The target is the P27 family phage terminase small subunit from Burkholderiales.

Target sequence: MKKSDPRPPAHLSAAAKKLWAKLLDDYALDDAAGQLLLQSACEAYDRLQEARRVLDKEGAVVKDRWGQAKPHPAAGIERDARSQMHSALRLMKLAPGDLGGD

Starting nanobody, numbered sequentially along the chain: QVQLQESGGGLVQAGGSLRLSCAASGRTSSINNMAWFRQTPGKEREFVAAINRDGEYTLYADSVKGRLTISRGNAKNTVSLQMNVLKPDDTAVYYCAAMVLRRKRFHSYWGQGTQVTVSS

Co-folded model of the target and the binder:
């Protein structure tokens, strides 16, 4: 519907493109710096979703060559991506001028 | 309005270090986030790092994580980028940006850019 809205970067997943559209509306991001920050958030979202898919398929715990349980390598990737996404969202929401209304 | 002045760019050999600085002037009390971006000719500008007003949240591009560090000055109107273990791929014009939220809209101010060149 809004043809003037900036298009999501082509390399984002379909799910990340949906997130792009939602956040663009929620934060009214119409300048280049804001949109590049939004792109970074969406890229972290894609890494998060990929790590979650791996963990869903393979489990959060794997066995080493001695049969001992250890965390799946993707668990660290999930944690890092979630943290990066959270920081990006906080950067987009915590502006002093957000209270410029009544 | 906000004006930005970058400094610290230059020529450095691979493996070396540079420290970029950016000073904001004008209505600096309204600045929330400060950030660095970079651009090589023929490519789109890309995100490098961002930091919020109080330094509580930082964000880095994957390609620079662990090598570059963003920090914000005590007065909140300056930002620095410490660049370590530089690679030829880090060659670009580096732009400082200050992000202001006005009436629920982000408005960004940009510096003129400073050239960083990393030779092999």
């Amino acid at each position: 519907m809004k043809k003037s809205d900036p298009r999501p970067p082509a390399h984002l997943s379909a799910a990340a493109k949906k997130l792009w559209a939602k956040l663009l509306d929620d934060y009214a991001l119409d300048d280049a710096a804001g949109q590049l920050l939004l792109q970074s958030a969406c890229e972290a979202y894609d890494r998060l979703q990929e790590a979650r898919r791996v963990l869903d398929k393979e489990g959060a715990v794997v066995k080493d060559r001695w049969g001992q349980a250890k965390p799946h390598p993707a668990a660290g990737i999930e944690r890092d991506a979630r943290s990066q996404m959270h920081s990006a969202l906080r950067l987009m929401k915590l502006a002093p001028g957000d209270l410029g209304g009544d | 309005q906000v004006q930005l002045q970058e400094s610290g760019g230059g020529l450095v050999q691979a493996g070396g270090s540079l420290r970029l600085s950016c000073a904001a002037s004008g209505r600096t009390s309204s600045i929330n986030n400060m950030a660095w971006f970079r651009q090589t000719p023929g490519k789109e500008r890309e995100f490098v790092a961002a930091i919020n007003r109080d330094g509580e949240y930082t964000l880095y591009a994957d390609s620079v994580k662990g090598r570059l560090t963003i920090s914000r000055g005590n007065a909140k109107n300056t930002v620095s980028l410490q660049m370590n273990v530089l690679k030829p791929d880090d060659t670009a014009v580096y732009y400082c940006a200050a992000m202001v939220l006005r009436r629920k809209r982000f408005h960004s101010y940009w510096g003129q850019g400073t050239q960083v060149t990393v030779s092999s």

Every structure and binding effect here is computed, and none is measured.

## Candidate 1

I31L swaps a CDR1 residue that has no consistent contact with the target. Is the binder predicted to attach better afterward?

No, about as before. Leucine makes no lasting contact either, so the target probably cannot tell these similar side chains apart. The starting nanobody remains the working design.

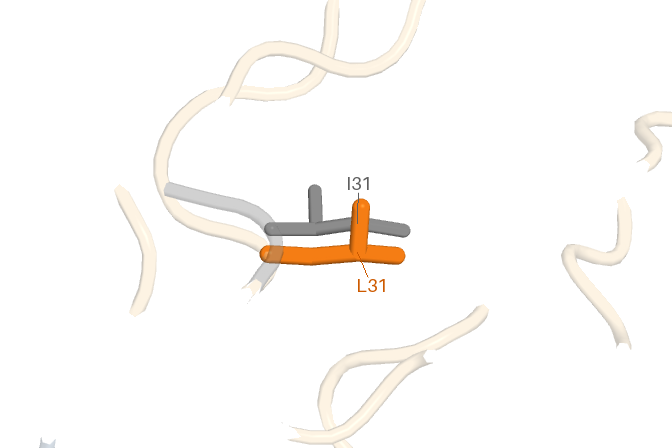
I31L, with no target residue close enough to draw; close-ups show old side chains in gray, new ones in orange and target residues in blue. The close-ups each come from a single predicted structure, whose polar contacts are dashed; some don't hold up in repeat predictions, and the text doesn't count them.

## Candidate 2

N32D changes a CDR1 asparagine that only grazes target L94 and A95. How would you describe its predicted impact on binding?

Positive, most likely. The aspartate rests against target K93 and forms a salt bridge with it. Adding a negative charge beside that lysine, with little change in size, probably explains the gain. N32D joins the working design.

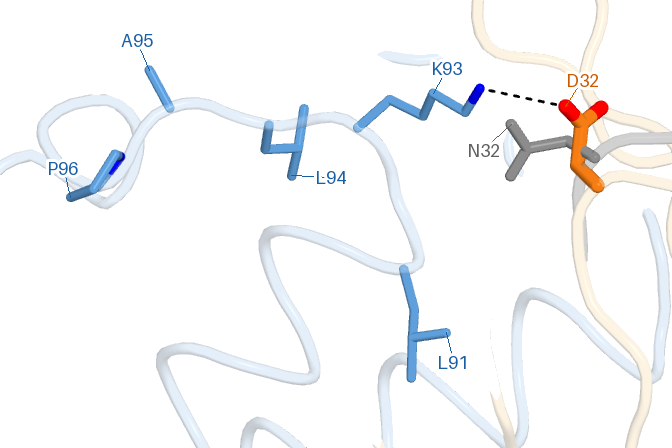
N32D with target L91, K93, L94, A95 and P96.

## Candidate 3

N33K replaces a CDR1 asparagine that lies against target L91 and hydrogen-bonds to its backbone. Would you expect it to destabilise the complex?

Yes, the complex is likely destabilised. Lysine keeps both interactions, but binder D32 loses its salt bridge to target K93. A long, positive side chain may unsettle its surroundings here. The swap is dropped.

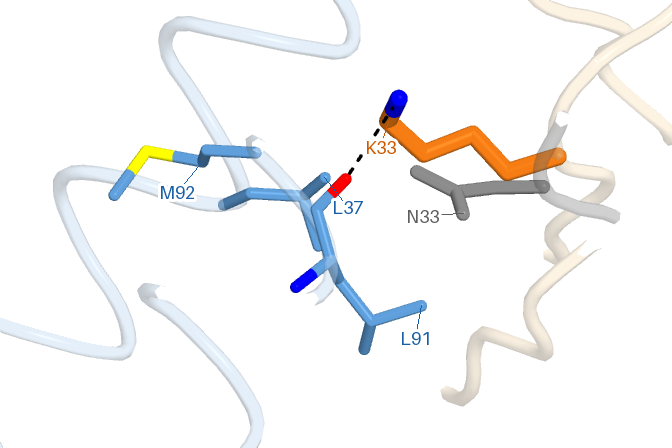
N33K with target L37, L91 and M92.

## Candidate 4

L59V shortens a CDR2 leucine that touches target L37, Q84, A88 and L91. Does the modelled binder attach better?

No, much as before. Valine keeps target L37 and A88, and trades Q84 and L91 for S87. This largely nonpolar patch seems to tolerate a smaller hydrophobic residue without rewarding it. The working design is unchanged.

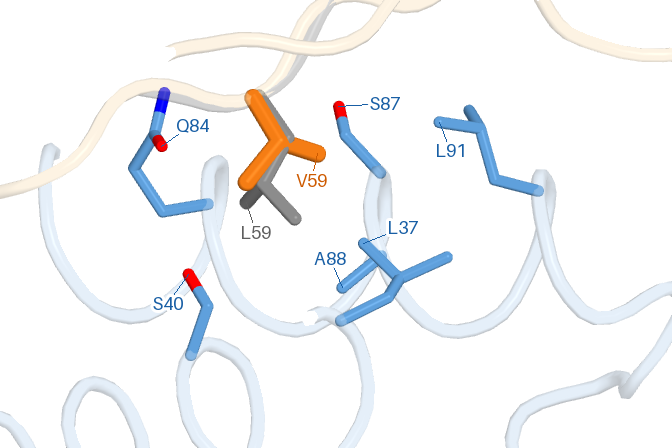
L59V with target L37, S40, Q84, S87, A88 and L91.

## Candidate 5

L101I + F106Y alters CDR3, where L101 touches target K93 and F106 lies against target L29, D31, G34, L37 and M92. What effect on binding would you predict?

A positive one, most likely. I101 adds contact with target M92. Y106 gives up target G34 and L37, but reaches Y27 and hydrogen-bonds to the M92 backbone. Tyrosine's hydroxyl may anchor the ring while isoleucine fits more snugly, though their contributions cannot be separated. Both swaps are carried forward.

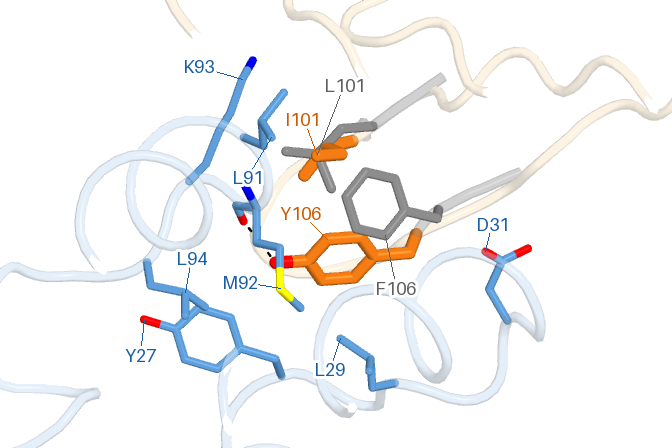
L101I + F106Y with target Y27, L29, D31, L91, M92, K93 and L94.

## Candidate 6

Y57F + L59F + Y106D spans two loops. In CDR2, Y57 touches target H86 and R90, and L59 touches target Q84, A88 and L91. In CDR3, Y106 sits among target Y27, L29, D31 and M92. Would you expect a less stable complex?

Yes, it is likely much less stable. F57 stays beside target R90 and F59 reaches target L37, S40 and A41, but D106 loses the ring's contacts and brings negative charge close to target D30 and D31. Repulsion and lost packing are plausible causes, although no swap is isolated. None is kept.

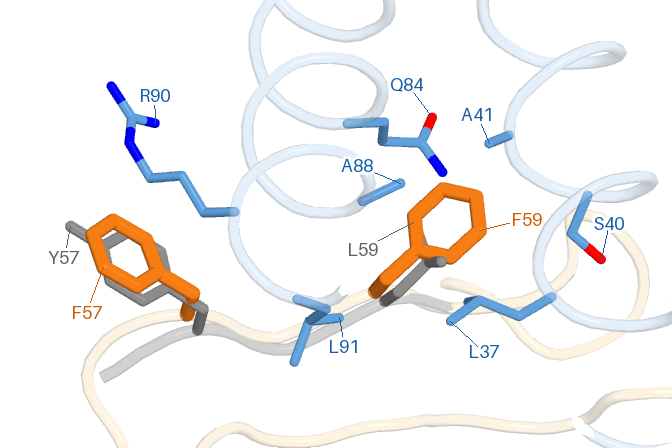
Y57F + L59F with target L37, S40, A41, Q84, A88, R90 and L91.

## Candidate 7

N33S + L59F + M99I touches all three CDRs. N33 hydrogen-bonds to the backbone of target L91, L59 contacts target Q84, A88 and L91, and M99 meets target A33 and L37. Is attachment predicted to improve?

Yes, the binder is expected to attach better. F59 keeps leucine's partners and extends to target L37, S40 and A41. S33 only brushes target L91, which binder N52 now contacts, while I99 retains target A33. The ring's broader coverage may help, but the credit belongs to the set. All three enter the working design.

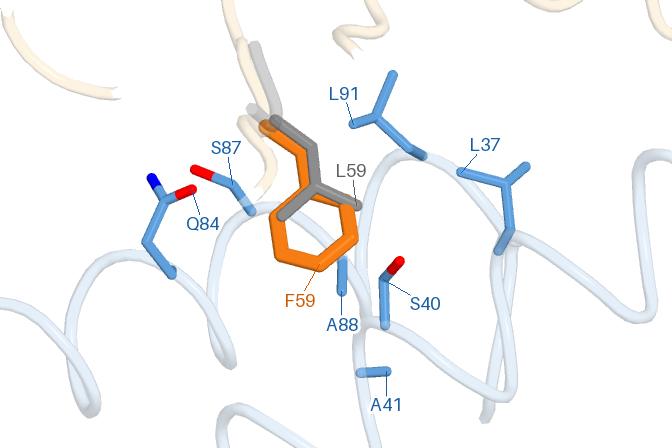
L59F with target L37, S40, A41, Q84, S87, A88 and L91.

## Candidate 8

F59L + Y106F + H107P changes the ring spanning target L37 to L91, the tyrosine bonded to the target M92 backbone, and a CDR3 histidine that skims target D31. What is the predicted impact?

Strongly negative, most likely. L59 loses target L37, S40 and A41, while F106 loses the hydrogen bond along with target Y27 and D31. P107 remains at the margin, though proline could constrain the loop. These effects may add up, and the set is dropped.

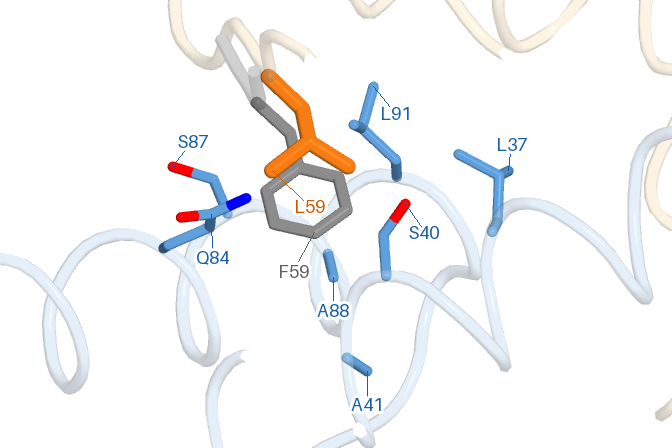
F59L with target L37, S40, A41, Q84, S87, A88 and L91.

## Candidate 9

Y57D + F59N replaces two CDR2 rings: Y57 against target H86, S87 and R90, and F59 across the patch around target A88. Would you expect destabilisation?

Yes, and probably a large one. D57 forms a salt bridge with target R90, and N59 hydrogen-bonds to target S40 and Q84. However, their contacts with target L37, A41, H86 and S87 disappear. The new polar bonds apparently cannot repay the lost packing and the cost of shedding water. Neither swap is kept.

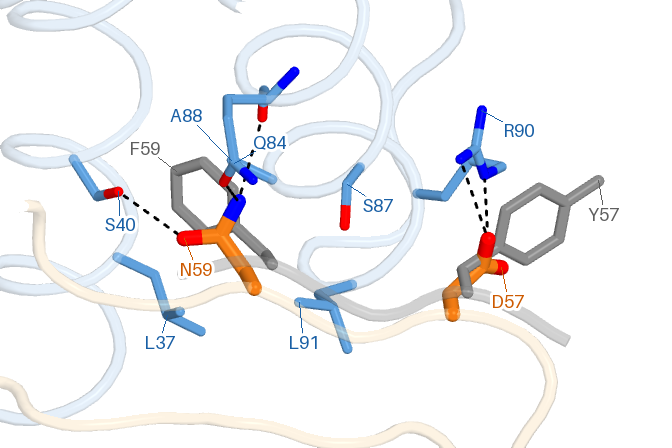
Y57D + F59N with target L37, S40, Q84, S87, A88, R90 and L91.

## Candidate 10

T58Q + I99L changes a CDR2 threonine whose backbone hydrogen-bonds to target S87, and a CDR3 isoleucine touching target A33. Does the modelled binder attach better?

No, about as before. The Q58 backbone bonds to target Q84 as well as S87, and L99 adds target L37. The swaps may simply preserve what matters, a backbone bond and a nonpolar contact. The working design stands.

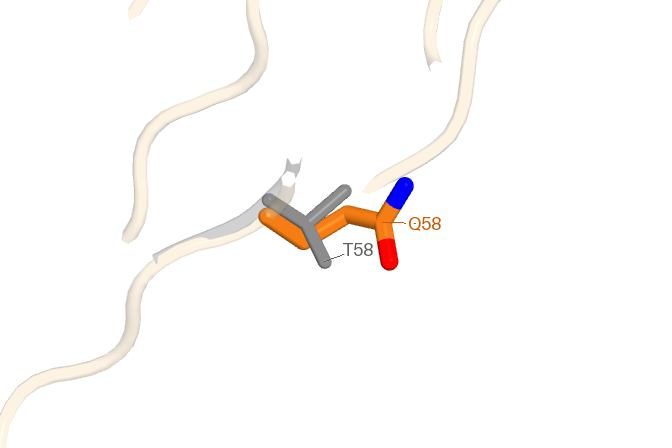
T58Q, with no target residue close enough to draw.

## Candidate 11

T58V + F59W + Y106H alters the residue bonded to target S87, the ring over target A88 and its neighbours, and the tyrosine bonded to target M92. How would you rate the predicted impact?

Very negative, most likely. V58 loses the backbone bond, W59 loses target Q84, and H106 keeps only target L29 and M92, without the hydrogen bond. Bulky tryptophan may shift CDR2 while histidine underfills its site, but the blame cannot be assigned. All are discarded.

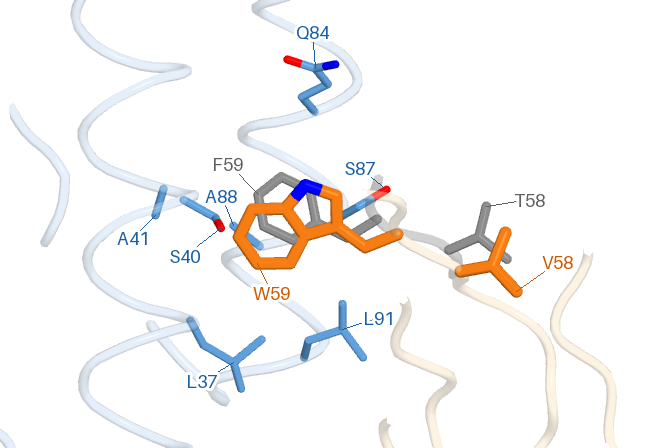
T58V + F59W with target L37, S40, A41, Q84, S87, A88 and L91.

## Candidate 12

S33K lengthens a CDR1 residue in faint contact with target L91. Would you expect it to destabilise the complex?

Yes, the complex is likely destabilised. Lysine lies against target L91 and bonds to its backbone, but binder N52 loses target L91 and binder I101 loses target M92. As with N33K, lysine seems to gain its place at the expense of nearby contacts. Serine stays.

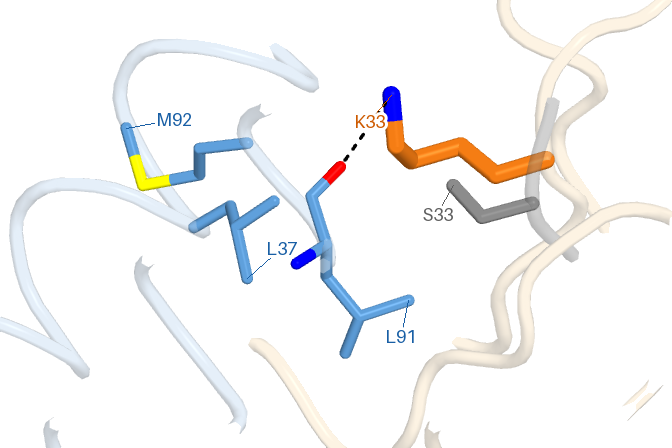
S33K with target L37, L91 and M92.

## Candidate 13

I101L + R105K changes CDR3, where I101 contacts target M92 and K93, and R105 grazes target Y27 and A28. Is the binder predicted to attach better?

No, it is expected to attach far less well. L101 loses target M92, K105 stays peripheral, and binder Y106 loses target D31. Isoleucine's branching may help seat the loop, but these modest changes do not fully explain so large a drop. Neither swap is kept.

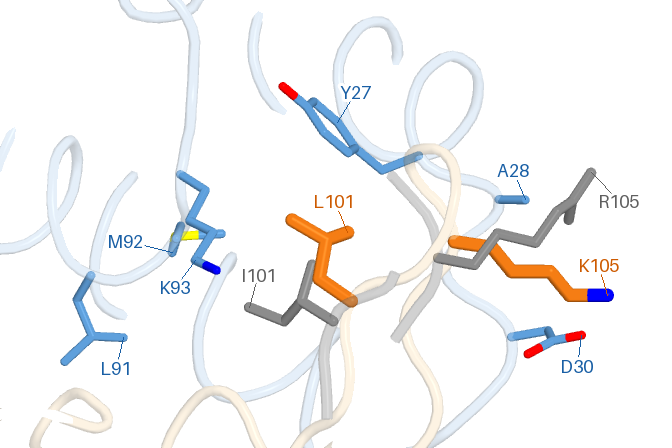
I101L + R105K with target Y27, A28, D30, L91, M92 and K93.

## Candidate 14

F59M replaces the CDR2 ring touching target L37, S40, A41, Q84, A88 and L91. What impact on binding would you predict?

Negligible, most likely. Methionine gives up target L37 and Q84 but still reaches from S40 and A41 to A88 and L91. A long, flexible hydrophobic chain can apparently stand in for the ring. The working design keeps F59.

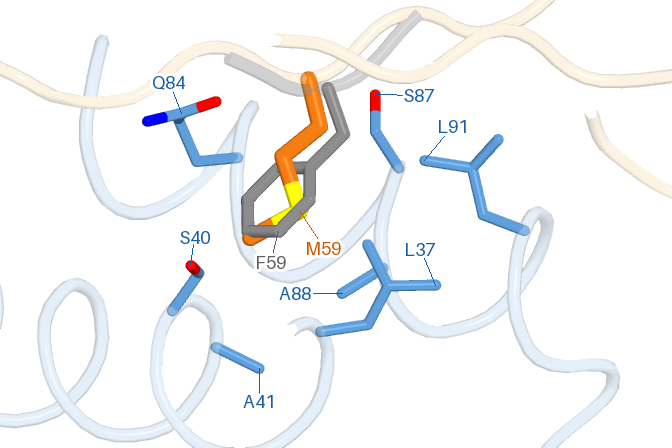
F59M with target L37, S40, A41, Q84, S87, A88 and L91.

## Candidate 15

D32S + F59L + S108V changes the partner of target K93, the ring around target A88, and a CDR3 serine that hydrogen-bonds to target D31 through both backbone and side chain. Would you expect a less stable complex?

Yes, it is likely far less stable. No reliable binding arrangement emerges, so the new contacts are unknown. Removing a charge, a ring and a hydroxyl together may weaken too many anchors. The set is dropped.

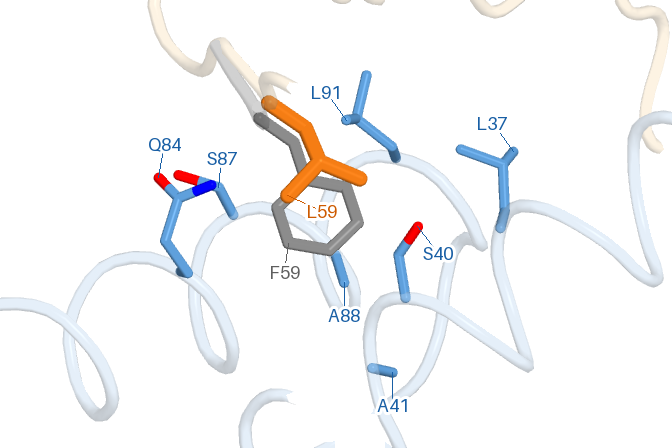
F59L with target L37, S40, A41, Q84, S87, A88 and L91.

## Candidate 16

I99Q swaps the CDR3 isoleucine resting against target A33. Does the modelled binder attach better?

No, it is predicted to attach much less well. Glutamine finds no lasting partner. Methionine, isoleucine and leucine all contact target A33 from here, suggesting that this nonpolar spot offers an amide nothing to replace its bonds with water. I99 stays.

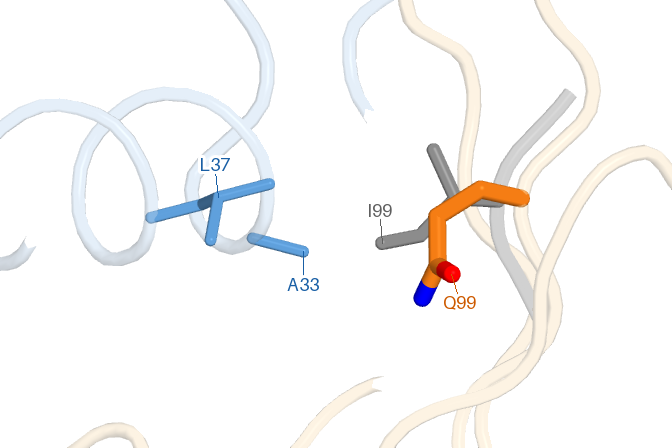
I99Q with target A33 and L37.

## Candidate 17

Y106K replaces the CDR3 tyrosine that touches target Y27, L29, D31 and M92 and bonds to the M92 backbone. How would you describe its predicted impact?

Strongly negative, most likely. The binder's placement becomes too uncertain to read contacts from. Although lysine might seem suited to the nearby target aspartates, the site probably needs the ring's shape and packing more than an opposite charge. Y106 stays.

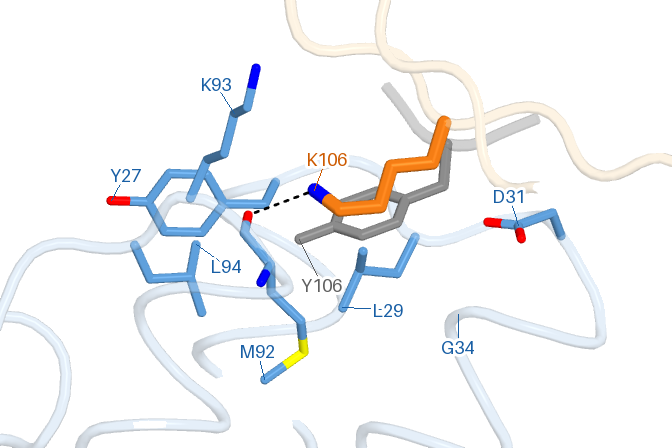
Y106K with target Y27, L29, D31, G34, M92, K93 and L94.

## Candidate 18

F59L + Y106F trims the residue spanning target L37 to L91 and the one bonded to target M92. Would you expect destabilisation?

Yes, the complex is likely destabilised. L59 loses target L37, S40 and A41, and F106 loses target Y27 and the hydrogen bond. A salt bridge between binder R105 and target D30 apparently fails to compensate. The drop is smaller than with H107P included, suggesting that proline adds its own cost. The pair is discarded.

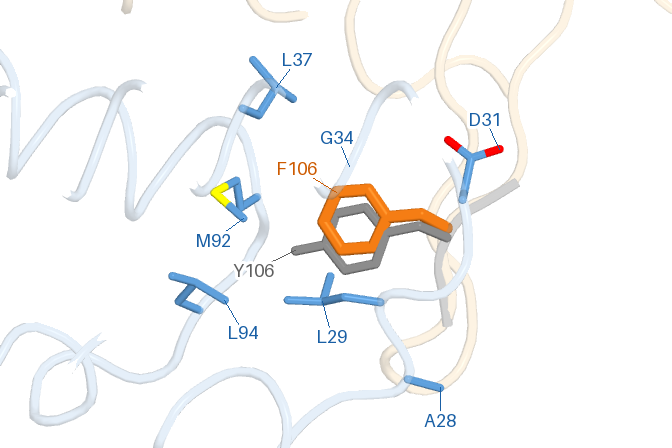
Y106F with target A28, L29, D31, G34, L37, M92 and L94.

## Candidate 19

F59L + K104R changes the ring around target A88 and a CDR3 lysine lying against target Y27. Is attachment predicted to improve?

No, the binder is expected to attach less well. R104 keeps the target Y27 contact, while L59 again falls short of target L37, S40 and A41. That shorter reach is the likelier cause, though it is not isolated. Neither swap is kept.

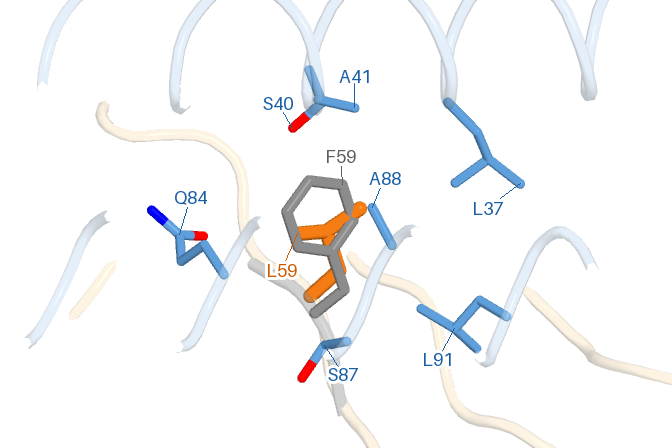
F59L with target L37, S40, A41, Q84, S87, A88 and L91.

## The best design and what the target wants

The best design is candidate 7, which carries N32D + N33S + L59F + M99I + L101I + F106Y. It is predicted to bind far better than the starting nanobody, and its interface is modelled with confidence.

Its sequence: QVQLQESGGGLVQAGGSLRLSCAASGRTSSIDSMAWFRQTPGKEREFVAAINRDGEYTFYADSVKGRLTISRGNAKNTVSLQMNVLKPDDTAVYYCAAIVIRRKRYHSYWGQGTQVTVSS

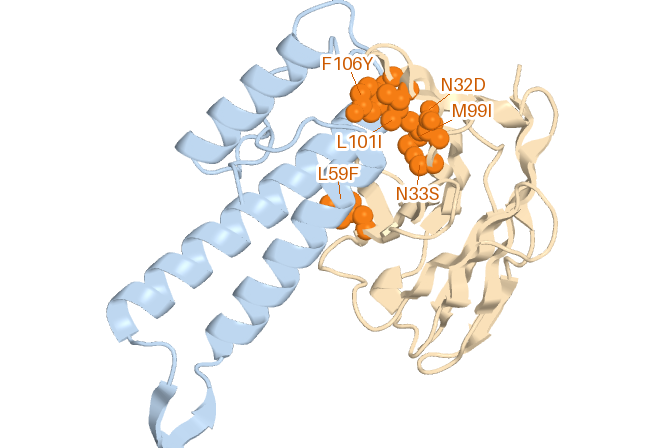
The whole final complex, with the target in pale blue, the binder in pale orange and side chains that differ from the start as orange spheres.

The predictions favor broad hydrophobic coverage of the target's helices. Binder position 59 suits phenylalanine or methionine, reaching from target S40 and A41 to A88 and L91. Position 99 needs a nonpolar side chain against target A33, and the best design has I101 against target M92 and K93. At 106, tyrosine is favored, combining ring packing near target Y27 and L29 with a bond to the M92 backbone.

Around these sit the polar anchors: binder D32 with target K93, binder S108 with target D31, and binder D62 with target R47. Binder Y57 lies against target R90, while framework residues F37, F47 and W110 cover target A33, L36, L37 and S40. The framework positions are never varied, so their preferences are untested.

The predictions argue against lysine at binder position 33, glutamine at 99 and charged residues at 106. From combined swaps, they also caution against small polar residues at 57 and 59, leucine at 59 or 101, and proline at 107. A new salt bridge is favored where it adds to existing packing, and is unlikely to make up for a lost ring.